# Designing a minibinder against Bifidobacterium acylphosphatase

Target, acylphosphatase from Bifidobacterium: MQNMKRDALEPVRMRIVVTGRVQGVGYRYFAMTEARRRGISGWVRNCFDGSVEIEAQGSSGAVSDFVAALKAGPPYAVVTEVAVVEIPVILSESASFQVQSDKR

Starting minibinder: LNLIGKKIRIKEIIANLEPDSMSLFLSMEVEDEGEVSLVIEPSLDPDYYNIFVWDEDGLPLEPPIVVPKEVGKALIRKLDELR

This is the structural model for those sequences.
Amino acid sequence: MQNMKRDALEPVRMRIVVTGRVQGVGYRYFAMTEARRRGISGWVRNCFDGSVEIEAQGSSGAVSDFVAALKAGPPYAVVTEVAVVEIPVILSESASFQVQSDKR
Amino acid sequence: LNLIGKKIRIKEIIANLEPDSMSLFLSMEVEDEGEVSLVIEPSLDPDYYNIFVWDEDGLPLEPPIVVPKEVGKALIRKLDELR
């Protein structure tokens, strides 16, 4: 039996932690514009440890493309790691993507 | 990017006014240039803020303008008043 690939339209939610020189380079607003372009709901915030944390929900294909954009980052960022963990979908979440207050 | 002599219309302002980590995103329609965004946030050097200018794809058009922290904070407060 062949391995089943995830349907590109199947809804997923990911918790994403981006590490590197990713604060002070416009990363959160880069992530917001990339998410809005792809119809992704969720949020992004700066963390005290210098990382950027994201929760992203949308179709499997859109989220996959979004993660690829996050690995590239904006031109002045230096992305050293993008850690991705699938988490439960939130069915009641609004169709918006927001920059949240920093996590201390 | 050429803004000289061109009219602008502000489309959206999003600000975080937390004292130690203020930031602002401002999008505007610029005559003959399309949508341009301005991002103001702290730099890696804690005494300074960066001002980025982005095209409609969210990519920086210019190197960031680097200003003293208090200038960056003042700009954010003033631009937020336009909301």

All structures and outcomes described here were computed predictions, and none was measured experimentally.

## The contacts around target Gly24, Tyr29 and Tyr76

The first variant carried P64L, and its modelled interface deteriorated relative to the starting design, which remained the template (the best design so far). Binder Pro64, in a loop, had rested against target Tyr76. With leucine there, the binder could not be placed on the target with confidence. Proline restricts the backbone and often stacks well on aromatic rings, so leucine may have cost both rigidity and fit.

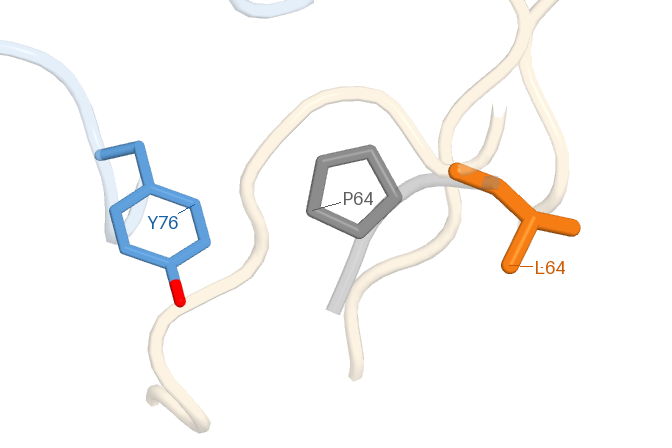
P64L is shown beside target Tyr76, with the old side chain in gray, the new one in orange and the target in blue. Here and below, any dashes link polar atoms that lie close in one sampled model; a bond that most other predictions lack is treated as absent in the text.

With F25M, the modelled interface deteriorated sharply. Phe25, on the binder's second strand, had lain against Tyr29, Met32 and Thr33 of a target helix, and the variant had no reliable binding pose. Methionine is also hydrophobic, but it is narrow and flexible, which suggested that this patch needed the broad face of a ring.

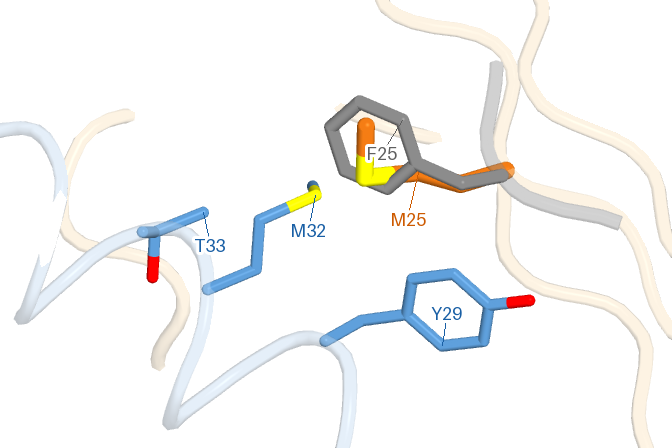
F25M is overlaid on the template's pose, with target Tyr29, Met32 and Thr33.

P42K+L44K also caused a large deterioration in the modelled interface. Binder Pro42, on the third strand, had only grazed target Gly24, while binder Leu44, in the following loop, had leaned on target Arg21. The variant's placement was uncertain. Added positive charge near an arginine could have been responsible, as could the loss of proline's backbone constraint, and the pair did not separate these explanations.

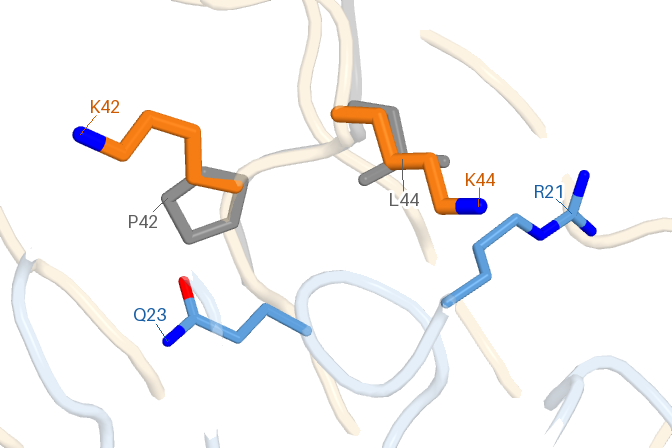
P42K+L44K is superimposed on the template's pose, near target Arg21 and Gln23.

The modelled interface deteriorated severely with F52S. On the binder's fourth strand, Phe52 had covered target Gly24, Val25 and Gly26 and reached target Tyr76. Glycines leave the backbone accessible, offering a surface on which a flat ring can lie. Serine was probably too small and polar to replace that cover, and no dependable complex was predicted.

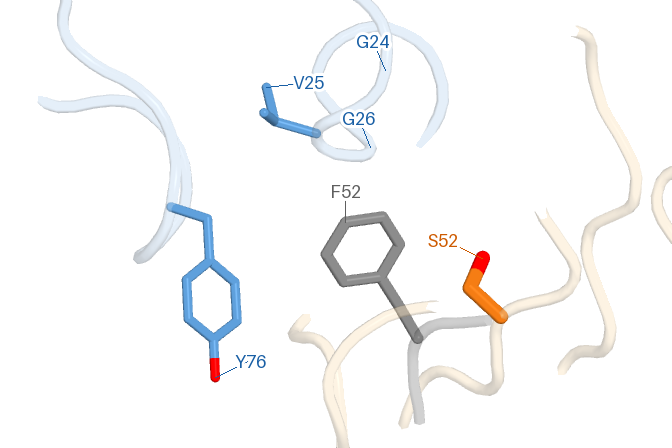
F52S is shown with target Gly24, Val25, Gly26 and Tyr76.

Next came S21Y+E41I, and the modelled interface deteriorated greatly. Binder Ser21, in a loop, had made only marginal contact with target Asp102. Binder Glu41, on the third strand, had done much more: it touched target Gly24, hydrogen-bonded to the backbone of target Val25 and Gly26, and formed a salt bridge with target Arg28. An isoleucine side chain can make none of those polar interactions. Their removal was the likelier reason that the binder found no convincing position, although the tyrosine may have contributed.

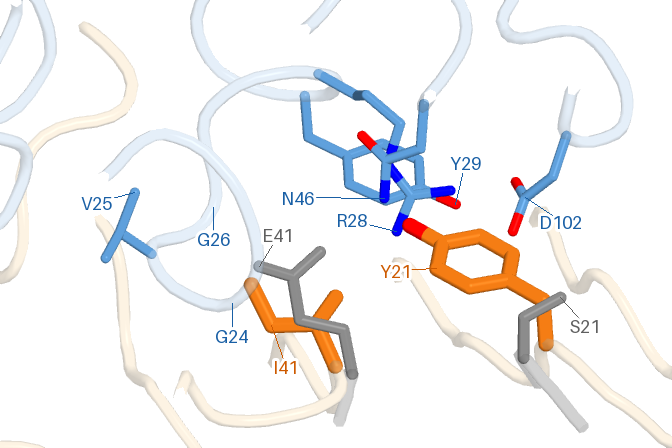
S21Y+E41I is overlaid on the template's pose, with target residues including Gly24, Val25, Gly26, Arg28 and Asp102.

F52W produced another large deterioration of the modelled interface. Tryptophan preserved the aromatic character with which binder Phe52 had met the target's glycine loop and Tyr76, yet the pose became unreliable. Since both a smaller and a larger replacement fared badly, the site appeared to favor phenylalanine's particular size and shape.

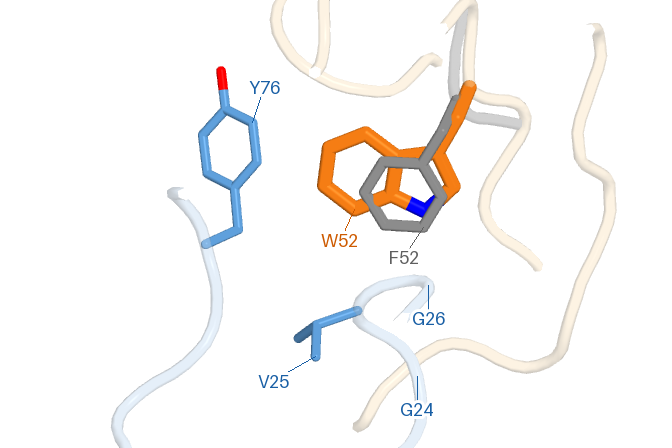
F52W is superimposed on the template's pose, beside target Gly24, Val25, Gly26 and Tyr76.

F25W improved the modelled interface, and this variant became the template. Binder Trp25 met the same target residues as phenylalanine had: Tyr29, Met32 and Thr33. Elsewhere, binder Glu41 gained a hydrogen bond to the backbone of target Gly24, while binder Asp57 lost its salt bridge with target Arg37. The wider ring plausibly covered the helix more fully, an explanation that also fitted methionine's poor showing. The same substitution thus had opposite effects at binder positions 25 and 52.

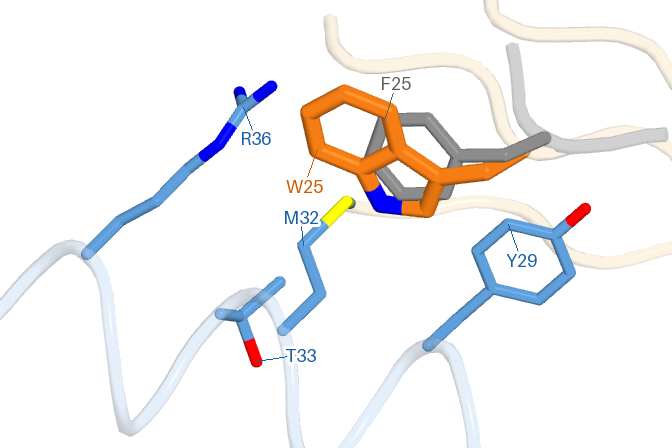
F25W is shown against target Tyr29, Met32, Thr33 and Arg36.

## The binder loop beside target Pro75 and Tyr76

Under P60I+P63I, the modelled interface deteriorated, and the template was kept. Binder Pro60 had touched target Pro75, whereas Ile60 held no consistent contact. Binder Pro63 had only brushed target Tyr76, and Ile63 made a backbone hydrogen bond to it. Binder Leu59 also settled against target Pro75 and Tyr76. However, binder Ser21 lost a hydrogen bond to target Asp102, and binder Trp54 lost contact with target Phe30. Replacing the prolines may have rearranged the loop, with local gains outweighed by losses elsewhere.

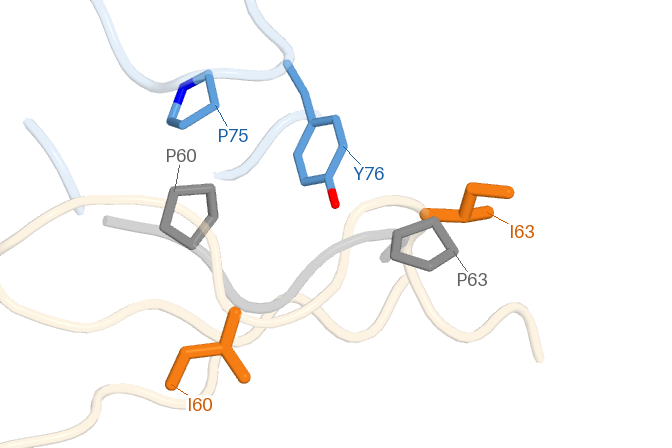
P60I+P63I is shown next to target Pro75 and Tyr76.

## The binder strand facing target Arg28 and Tyr29

S23W made the modelled interface deteriorate sharply. Ser23, on the binder's second strand, had nestled against target Tyr29 and hydrogen-bonded to it. With tryptophan, no trustworthy pose emerged, perhaps because a bulky ring could neither fit the space nor reproduce that bond.

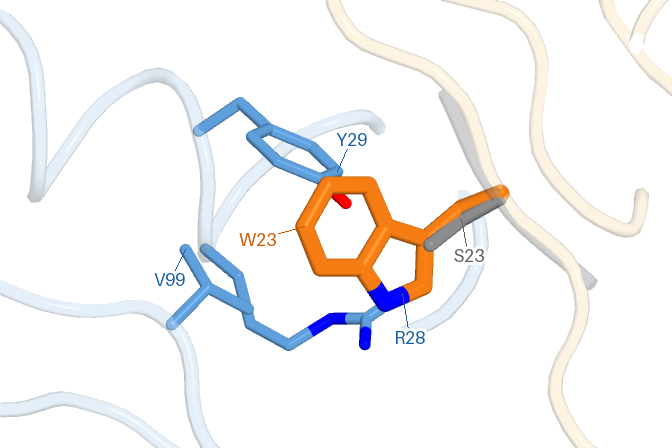
S23W is overlaid on the template's pose, with target Arg28, Tyr29 and Val99.

S23D improved the modelled interface greatly and was carried forward alongside F25W. Binder Asp23 retained both the packing and the hydrogen bond with target Tyr29 and added a salt bridge with target Arg28. Binder Leu44 also gained contact with target Gln23, as did binder Trp54 with target Pro74. Aspartate seemed to suit the site because it stayed short and polar while bringing a negative charge to the arginine.

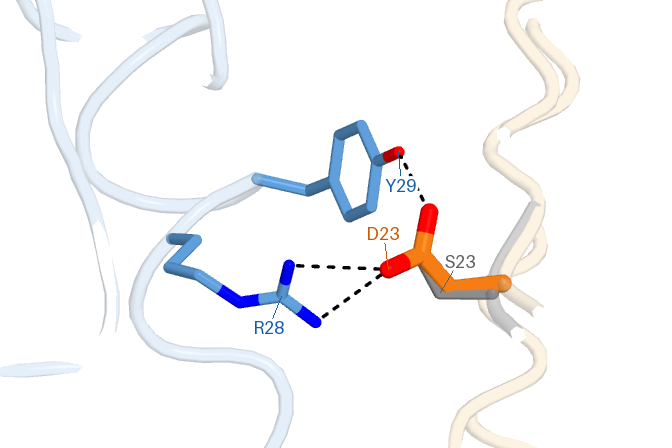
S23D is shown with target Arg28 and Tyr29.

When D23M was made in this template, the modelled interface deteriorated severely. Methionine removed the carboxylate that had engaged target Arg28 and Tyr29, and the binder's position became uncertain. Together with the tryptophan result, this suggested that larger hydrophobic side chains could not substitute for a compact polar one here.

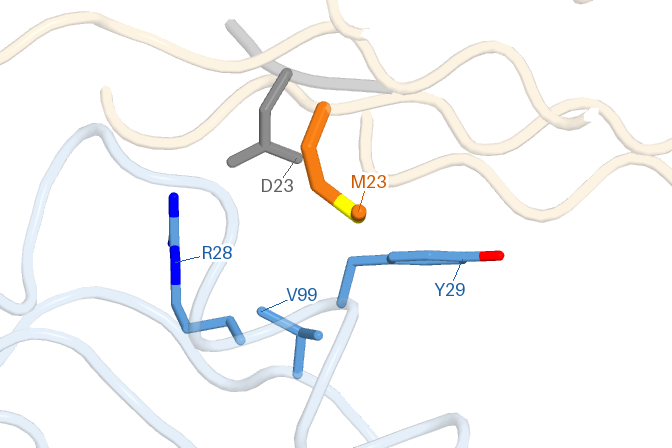
D23M is shown near target Arg28, Tyr29 and Val99.

## The target helix and the surrounding loops

I14Q+W54F left the modelled interface essentially unchanged and was not adopted. On the binder's first strand, Gln14 touched target Met32 as isoleucine had. On its fourth strand, Trp54 had spanned target Gly26, Phe30, Pro74 and Pro75, of which Phe54 kept only Pro75. Contacts also disappeared between binder Leu44 and target Gln23, and between binder Phe52 and target Gly26. These losses did not explain the neutral outcome: either they mattered little or the glutamine compensated.

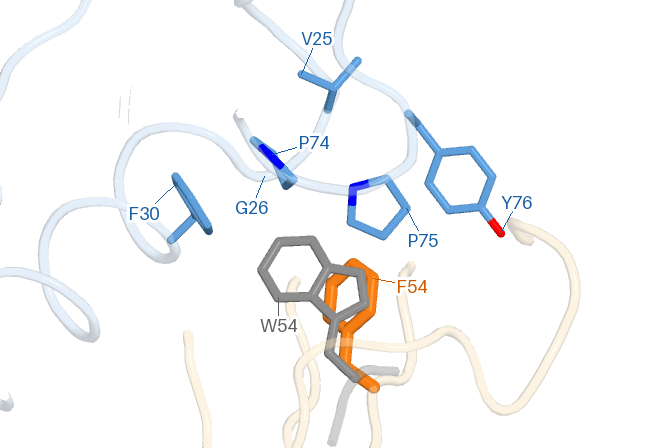
W54F is shown among target Val25, Gly26, Phe30, Pro74, Pro75 and Tyr76.

The modelled interface deteriorated with E18Y. Binder Glu18, in a loop, had hydrogen-bonded to target Ser101, whereas tyrosine merely rested against it. A new hydrogen bond between binder Asn16 and target Tyr29 evidently did not make up the difference. The glutamate's bond or its charge may have been worth more than the added ring surface.

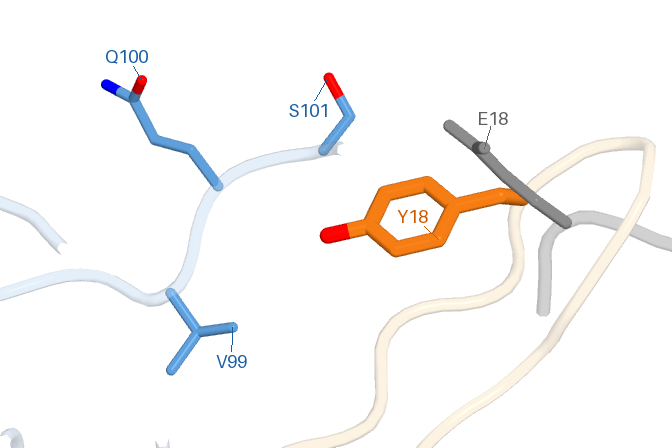
E18Y is shown beside target Val99, Gln100 and Ser101.

With L44R+E56K, the modelled interface improved, and both loop mutations entered the template. Binder Leu44 had been touching target Gln23, while Arg44 lay against target Arg21, bringing like charges close together. Binder Glu56 had made a backbone hydrogen bond to target Arg37, but Lys56 had no persistent partner. The contacts offered no clear reason for the gain. Arginines can stack their flat guanidinium groups despite their charge, which might have helped, but neither mutation was tested alone.

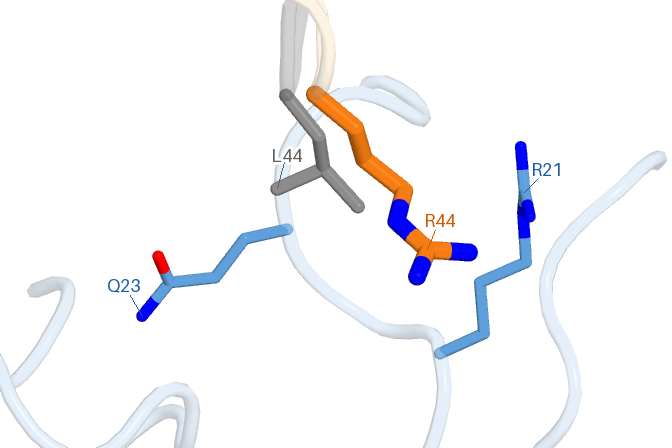
L44R is shown with target Arg21 and Gln23.

W25M+W54F brought a large deterioration in the modelled interface. Binder Met25 kept contact with target Tyr29 but exchanged target Met32 and Thr33 for Arg28 and Val99. Binder Trp54 had covered target Gly26 and Phe30, whereas Phe54 touched target Tyr76. The hydrogen bonds from binder Ser21 to target Asp102 and from binder Glu41 to the target's Gly24 backbone vanished, along with binder Phe52's contact with target Gly26. Methionine was the stronger suspect, since F25M had been very damaging alone and W54F had appeared in a neutral pair, but this variant could not prove it.

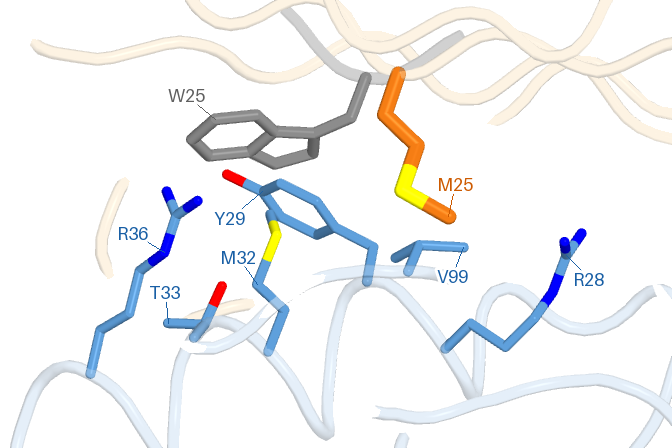
W25M is shown with target Arg28, Tyr29, Met32, Thr33, Arg36 and Val99.

After R44D, the modelled interface deteriorated, so the template kept its arginine. Binder Arg44 had packed against target Arg21, which Asp44 scarcely reached, and binder Glu41 again lost its hydrogen bond to the backbone of target Gly24. Although aspartate offered the complementary charge, it may have been too short to use it.

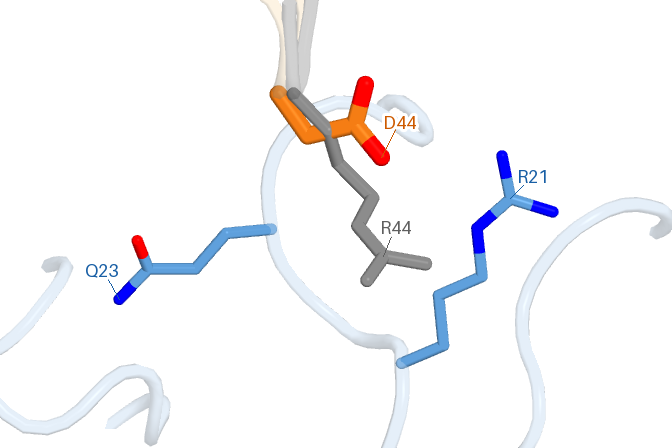
R44D is shown near target Arg21 and Gln23.

## The interface as a whole

The best design carried S23D+F25W+L44R+E56K, and its modelled interface was confidently predicted and greatly improved over the start.

Final minibinder: LNLIGKKIRIKEIIANLEPDSMDLWLSMEVEDEGEVSLVIEPSRDPDYYNIFVWDKDGLPLEPPIVVPKEVGKALIRKLDELR

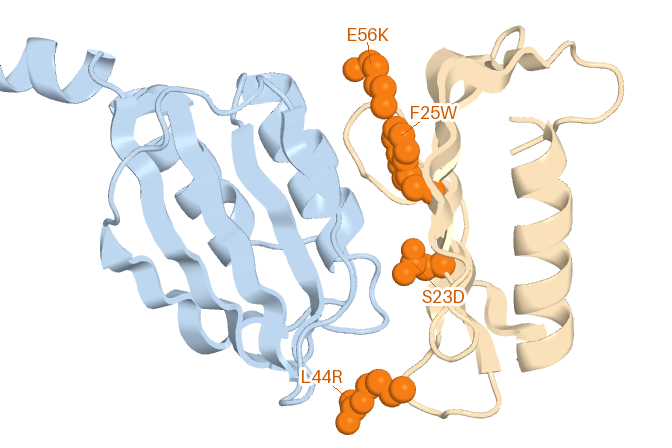
The whole final complex is shown with the target in pale blue, the binder in pale orange and the side chains that differ from the start as orange spheres.

Against this target, the predictions favored binder strands that combined aromatic packing with well-placed acidic groups. At binder position 25, a broad ring suited target Tyr29, Met32 and Thr33, with tryptophan ahead of phenylalanine. At binder position 52, phenylalanine suited the target's Gly24 to Gly26 loop. Binder Asp23 and Glu41 both paired with target Arg28, while hydrogen-bonding to target Tyr29 and the glycine loop's backbone, respectively. Around this core, the predictions favored keeping binder Glu18 and the loop prolines, and preferred arginine to aspartate at binder position 44. The need for binder Trp54 remained unresolved.

The predictions disfavored methionine at binder position 25, large hydrophobic side chains at 23, and either serine or tryptophan at 52. Paired mutations also cautioned against replacing binder Glu41 with a hydrophobic residue or placing lysines at both 42 and 44. An opposite charge appeared useful only where the side chain could reach its partner.